Client: This site on a nucleic acid-binding protein from Halobacteria mixes greasy helical surface with arginines and histidines. How can a nanobody cover the first while satisfying the second?

The target: MPTAVVTDTGPIIHLAEADALSLLSVFDEIHIPDAVLGELEAGTVPTGVDDLDAEIREVTSTEDPYPDLDPGETAALRLAERTETILLTDDLDARTVAADRGVEVHGSIGVVLYAYSNDRLDSDDAKTLLQALHRDTTLYLAKPLLNHAIRLVEQDESGW

The starting nanobody: EVQLVESGGGLVQAGGSLRLSCAASGFTISSATLDWYRQAPGKQRVVVASIDEEGDTDYSNSVKGRFTISRDNAKNTVYLQMNSLKPEDTAVYYCAAIKLPPGFGEYDYWGQGTQVTVSS

Predicted structure:
């Protein structure tokens, strides 16, 4: 089954800050809600967004079941829920709401681990990128979680 | 069903101590990173303590030296010992478990929270 994702602004920004935006291409389909694209365009659009083979999706809901989420997060979650698609977000409130509504949700660390497991990154590159997410981006990433992710990669490289 | 249940919150005088517990069911915590977050009234939820699957910890600057996170894998429970409490520690405290399954992703599970109120 092809792996499709809906992403909000967070993973796009954080992966771009780590020079790894192209990792999103590990997914067979990338959906970006129009509200998310609008948020990116209101700031500085990261280099490489145009190179993603992503589908821009109009999300025209007037219902707001997610009062603590911004418009981009709301659009991404609604699209992911409606289409039963994986949501990518680094926002804690969005991740909580997604989980409560049964939407599979992952963040930027999950993207790196998925790319590693699909041979788009070797072990050394995956570990370096996880460290870059912690060191070089606006993503909050606690050191214990970083070390956990690095050990997961290391355990796999020593396996068969 | 995965469930995290916090307990141990309450009202305490400044300078006092509390110990929070978070009991997990539906999964074993041994392979998870465990965090305590707090959310003060009108503010965003922020992490205060984190412990990885091997027992290594990290703390926010605001609680470092006063709070201690620990895990008891045999009891499937994570703890937060809070000493030298200040009124600014007043918040709802949430435990979270972060699982990194082989092959994809990161999954978080959250408790419902326990109120801690520190009076001056």
């Amino acid at each position: 089954m092809p792996t499709a994702v809906v992403t909000d602004t967070g993973p796009i920004i954080h992966l771009a800050e780590a020079d790894a935006l192209s990792l999103l291409s590990v997914f067979d389909e990338i959906h970006i809600p129009d509200a998310v694209l609008g948020e990116l365009e209101a700031g500085t659009v990261p280099t490489g967004v145009d190179d993603l083979d992503a589908e821009i999706r109009e999300v025209t809901s007037t219902e707001d079941p997610y009062p603590d989420l911004d418009p981009g997060e709301t659009a991404a979650l609604r699209l992911a829920e409606r289409t039963e698609t994986i949501l990518l977000t680094d926002d804690l409130d969005a991740r909580t709401v997604a989980a409560d509504r049964g939407v599979e949700v992952h963040g930027s660390i999950g993207v790196v681990l998925y790319a590693y497991s699909n041979d788009r990154l070797d072990s050394d590159d995956a570990k370096t990128l996880l460290q870059a997410l912690h060191r070089d981006t606006t993503l909050y990433l606690a050191k214990p979680l970083l070390n956990h992710a690095i050990r997961l990669v290391e355990q796999d490289e020593s396996g068969w | 069903e995965v469930q995290l249940v916090e307990s141990g919150g309450g009202l305490v005088q400044a300078g006092g101590s509390l110990r929070l517990s978070c009991a997990a069911s539906g999964f074993t915590i041994s392979s998870a990173t465990l965090d305590w977050y707090r959310q003060a009234p009108g503010k965003q939820r922020v992490v205060v303590a984190s412990i990885d699957e091997e027992g290594d910890t990290d703390y926010s600057n605001s609680v470092k030296g006063r709070f201690t996170i620990s895990r008891d894998n045999a009891k499937n429970t994570v703890y937060l010992q809070m000493n030298s409490l200040k009124p600014e520690d007043t918040a709802v405290y949430y435990c979270a478990a972060i699982k990194l399954p082989p092959g994809f992703g990161e999954y978080d599970y959250w408790g419902q929270g326990t109120q801690v109120t520190v009076s001056s």

Consultant: Structures and outcomes here are all computed, not measured. Numbering runs sequentially along each chain. Positions refer to the binder, and named residues belong to the target unless marked otherwise. Each variant is built on and compared with the reference, the best design so far.

Client: Suppose we change D to E at position 58, where the CDR2 aspartate rests on P144. Is the binder poorer?

Consultant: No, it is predicted to be better, and becomes the reference. Glutamate keeps that contact and hydrogen-bonds to the K143 backbone, probably through its longer reach, although binder E106 loses a backbone bond to R95.

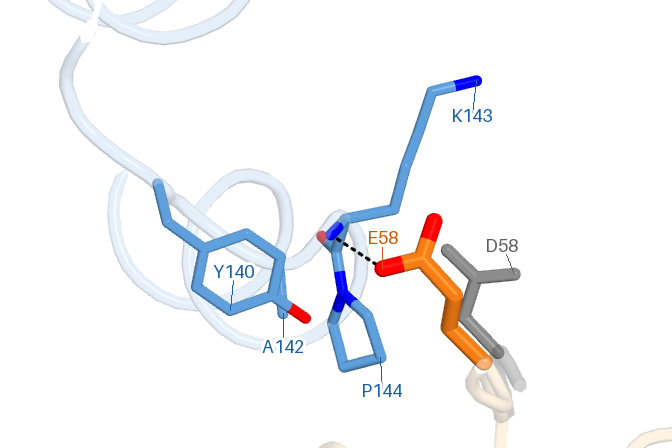
D to E at position 58 near K143 and P144, with the old side chain gray, the new orange and target residues blue. These views use one predicted model apiece and draw its polar contacts as dashes; the text goes by what most predictions agree on, which may be fewer bonds.

Client: Take D to N at position 52, L to F at 100, F to P at 104 and G to R at 105. The originals respectively pair with R151, nestle among L113, H148, A149 and L152, touch I86 and H106, and skim G110. Binding up, down or flat?

Consultant: Far down, by prediction. No reliable pose emerges, so contacts cannot identify the cause.

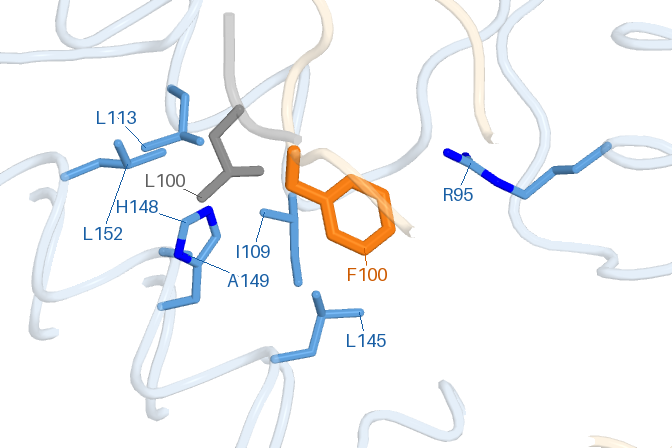
L to F at position 100 near L113, H148, A149 and L152.

Client: How does T to V at position 33 affect binding? This CDR1 threonine touches P144 and L145 and hydrogen-bonds to H148.

Consultant: It boosts predicted binding and is kept. Valine lies against all three, while binder E53 gains a hydrogen bond to H148. A nonpolar group seems to suit this greasy spot.

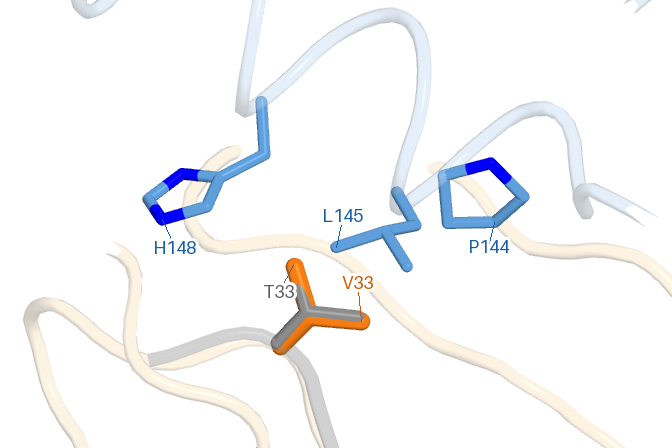
T to V at position 33 near P144, L145 and H148.

Client: Suppose we change E to Q at position 106, in CDR3. Glutamate salt-bridges R95, touches I109 and bonds to H106, G107 and G110. A poorer binder?

Consultant: No, predicted about as good, so the reference stays. Only its backbone bonds to R95 and H106 hold glutamine to the target. Perhaps glutamate's interactions barely repay the cost of dehydrating its charge.

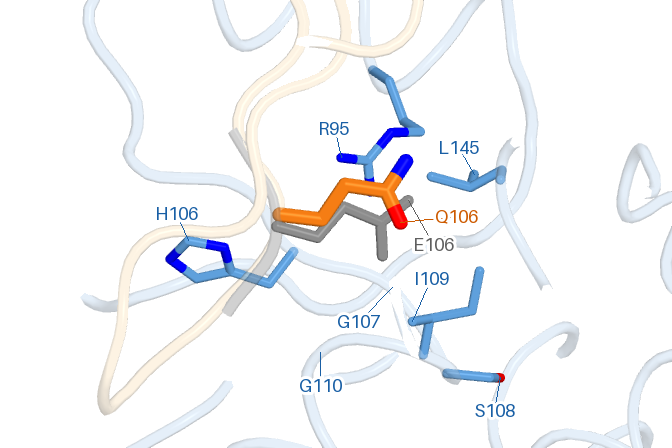
E to Q at position 106 near R95, H106 and G110.

Client: Up, down or flat after E to D at position 53, which engages H148 and R151?

Consultant: Predicted binding goes down. The shorter aspartate makes the same kinds of contact, so they do not explain the loss.

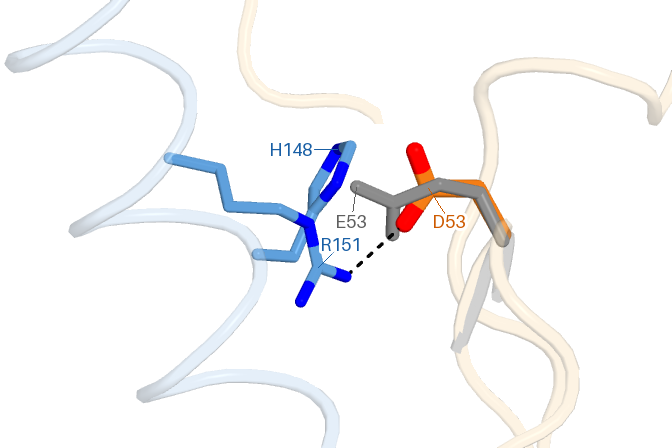
E to D at position 53 near H148 and R151.

Client: What comes of S to N at position 50, D to N at 52, P to S at 101 and E to Q at 106? Serine and aspartate touch P144, the acids pair with R151 and R95 respectively, and proline has no steady partner.

Consultant: Modelled binding improves, and all four carry forward. Binder N50 bonds to Y140, binder N52 to the P144 backbone and binder D56 to N147, while the new serine grazes L113. These hydrogen bonds may outweigh two lost salt bridges, but no single change can take the credit.

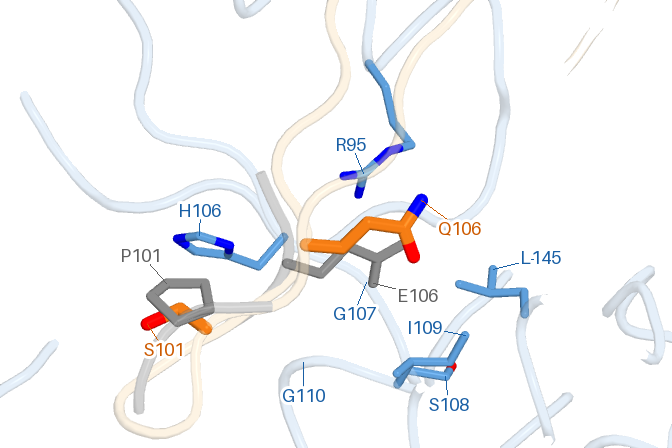
E to Q at position 106 and P to S at 101, with R95 and H106.

Client: Suppose we change F to R at position 104, which now only brushes H106. Is that poorer?

Consultant: No, the prediction is about level, and the reference stands. Arginine gains a salt bridge to target E104 and a backbone bond to H106, perhaps worth little in competition with water.

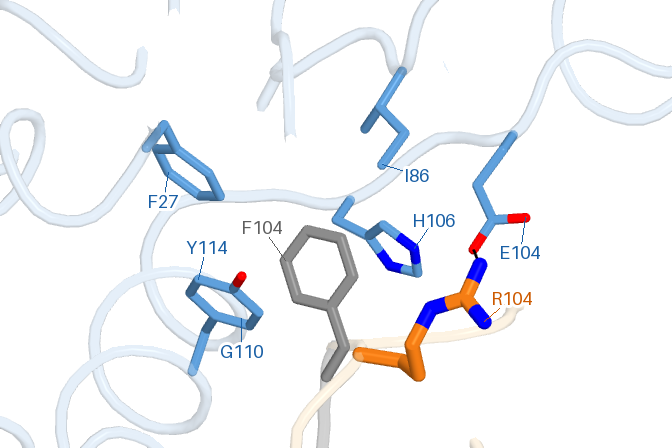
F to R at position 104 near target E104 and H106.

Client: Up, down or flat after I to P at position 98, which leans on L145?

Consultant: Down, as computed. Proline scarcely reaches L145, and bonds from position 50 to Y140 and 106 to R95 disappear, though others form. Lost hydrophobic cover or a constrained backbone could be responsible.

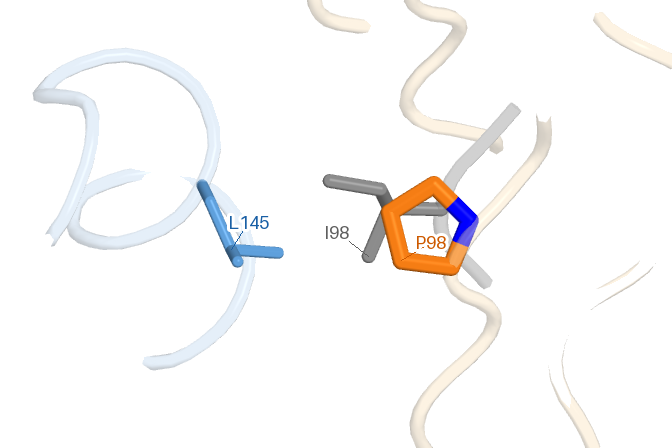
I to P at position 98 near L145.

Client: What is the effect of N to V at position 52, E to Y at 58, L to M at 100 and D to V at 108? The originals respectively bond to P144, bond to Y140, sit between L113 and L152, and pair with R95.

Consultant: Predicted binding erodes sharply. With no trustworthy pose, blaming the removal of three polar partners is only a guess.

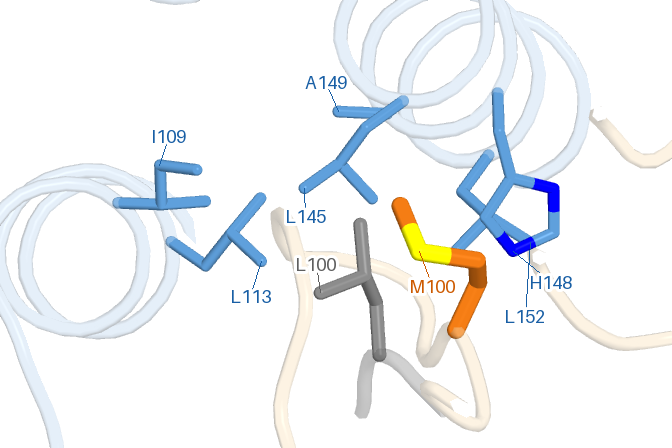
L to M at position 100, laid onto the reference pose near L113, L145 and L152.

Client: Suppose we change S to Q at position 31, E to Y at 58, F to L at 104 and G to H at 105. Serine grazes H148, glutamate bonds to Y140, and the last two skim H106. Poorer?

Consultant: Yes, far poorer in the prediction. Leucine gains contact with F27, I86 and Y114, but positions 50 and 58 stop bonding to Y140, and 106 to R95. Those losses may outweigh the added packing.

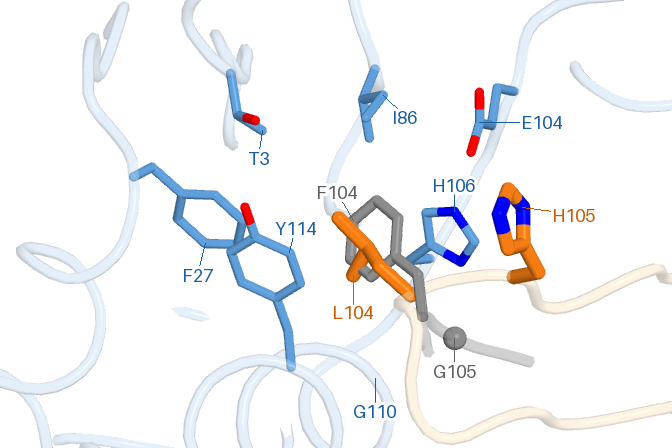
F to L at position 104 and G to H at 105 near F27, I86, H106 and Y114.

Client: Consider E to T at position 53, G to I at 103, F to L at 104 and Y to W at 107. Glutamate engages H148 and R151, glycine skims S117, and both rings meet H106. Up, down or flat?

Consultant: Steeply down, as modelled. Threonine hydrogen-bonds to R151 but gives up the salt bridge and H148, a plausible contributor. Isoleucine hardly touches the target, leucine's backbone bonds to H106, and tryptophan rests on target E104.

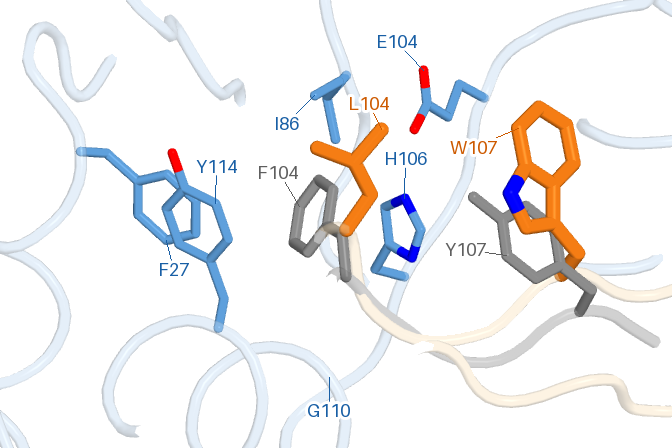
F to L at position 104 and Y to W at 107 near target E104 and H106.

Client: How does F to Q at position 104, replacing that light touch on H106, affect binding?

Consultant: It leaves expected binding about as is, and is not kept. Backbone bonds form from position 104 to H106 and 102 to Y114. The phenyl ring appears dispensable.

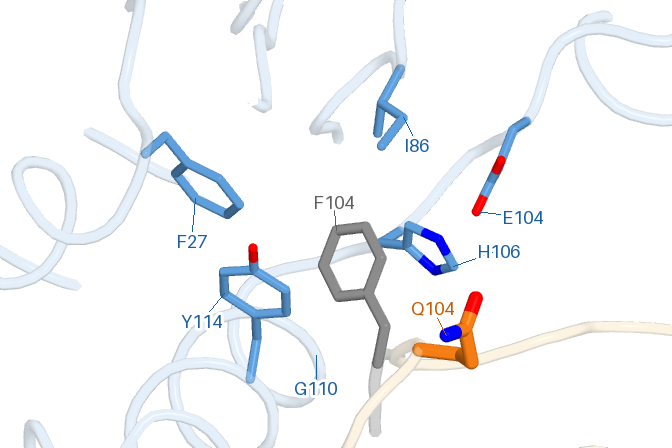
F to Q at position 104 near H106 and Y114.

Client: Suppose we change G to K at position 105, which skims H106, G110 and L113. A poorer binder?

Consultant: Yes, predicted poorer. Lysine pairs with target E104 and touches H106, but binder Q106 loses its R95 bond and binder Y107 leaves H106. A side chain here probably disturbs the loop.

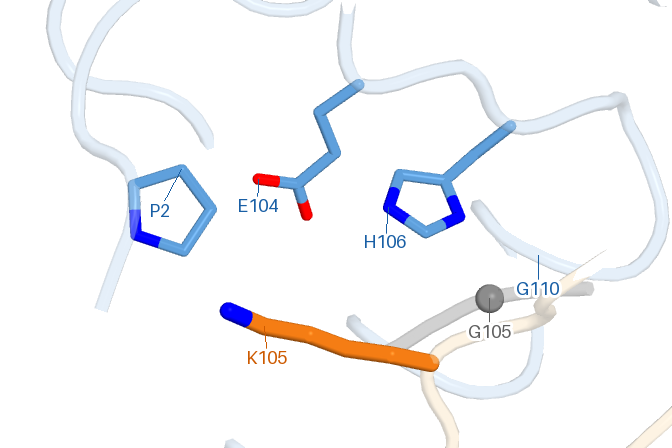
G to K at position 105 near target E104, H106 and G110.

Client: Take I to V at position 51, E to D at 54, F to I at 104 and G to N at 105. Isoleucine grazes P144, glutamate pairs with R151, and the others brush H106. Up, down or flat?

Consultant: Computed binding falls far. Valine still grazes P144, aspartate keeps the salt bridge without the packing, and the new isoleucine reaches F27, I86 and Y114. Positions 106 and 107 lose the same contacts as with lysine, which casts suspicion on replacing glycine.

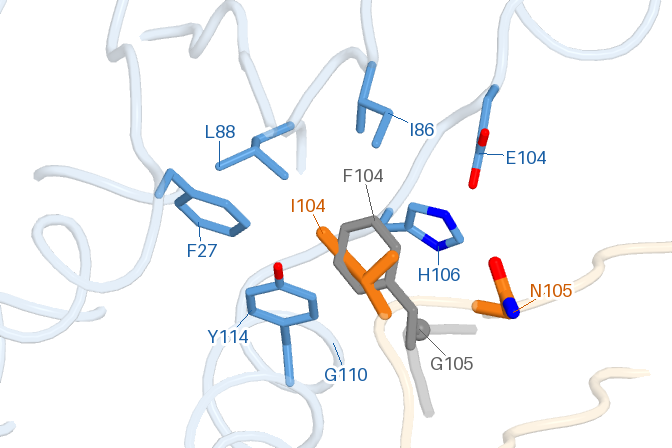
F to I at position 104 and G to N at 105 near F27, I86, H106 and Y114.

Client: What does N to Y at position 50 do? Asparagine bonds to Y140 and touches A142 and P144.

Consultant: It weakens predicted binding. Tyrosine lies against all three but lacks the hydrogen bond, which bulk apparently cannot replace.

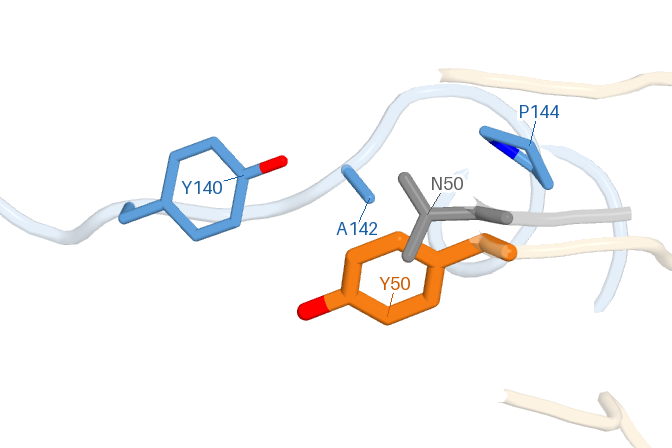
N to Y at position 50 near Y140, A142 and P144.

Client: Suppose we change V to N at position 33, which sits against L145 and H148. Poorer?

Consultant: Yes, by prediction. Asparagine keeps both contacts and bonds to H148, but binder E53 loses its bond there, and binder D56 leaves P144 and N147. Like threonine, it may compete for the histidine.

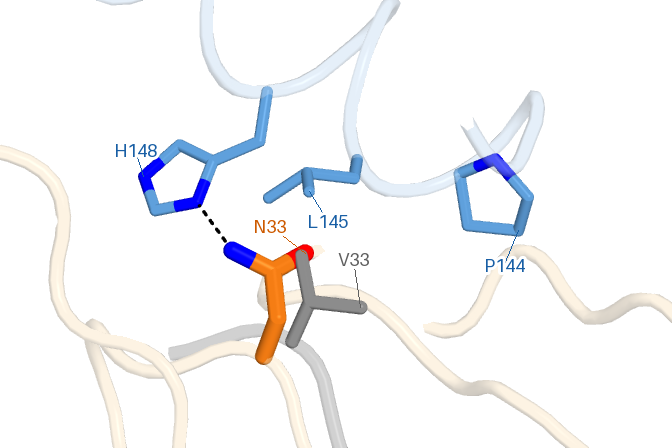
V to N at position 33 near P144, L145 and H148.

Client: Which design is best overall?

Consultant: The one with binder residues V33, N50, N52, E58, S101 and Q106. It is predicted to bind far better than the start, with a confidently modelled interface.

Its sequence: EVQLVESGGGLVQAGGSLRLSCAASGFTISSAVLDWYRQAPGKQRVVVANINEEGDTEYSNSVKGRFTISRDNAKNTVYLQMNSLKPEDTAVYYCAAIKLSPGFGQYDYWGQGTQVTVSS

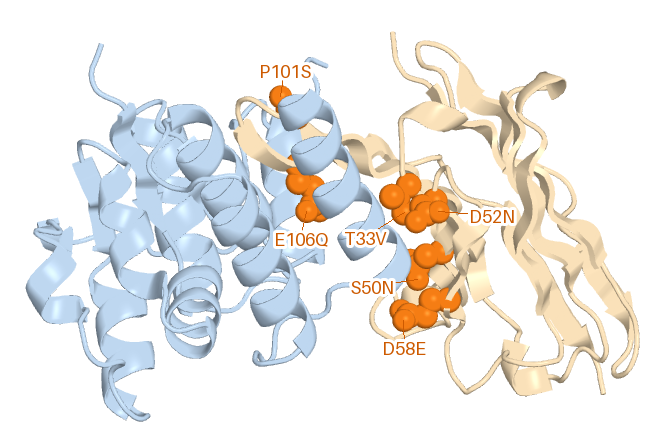
The final complex, with the target pale blue, the binder pale orange and changed side chains as orange spheres.

Client: So what does this target want?

Consultant: The predictions favor nonpolar side chains at positions 33, 98 and 100 around L145, with framework positions 37, 45 and 110 covering L92. Around these they favor hydrogen-bonding groups at 50, 52, 56 and 58 along the stretch from Y140 to N147, glutamates at 53 and 54 facing R151, and aspartate at 108 facing R95. Several of these preferences rest only on contacts or combined changes.

Position 106 accepts glutamate or glutamine, and 104 tolerates arginine or glutamine. The predictions discourage a polar group at 33, tyrosine at 50, a shorter acid at 53, proline at 98 and replacing glycine at 105.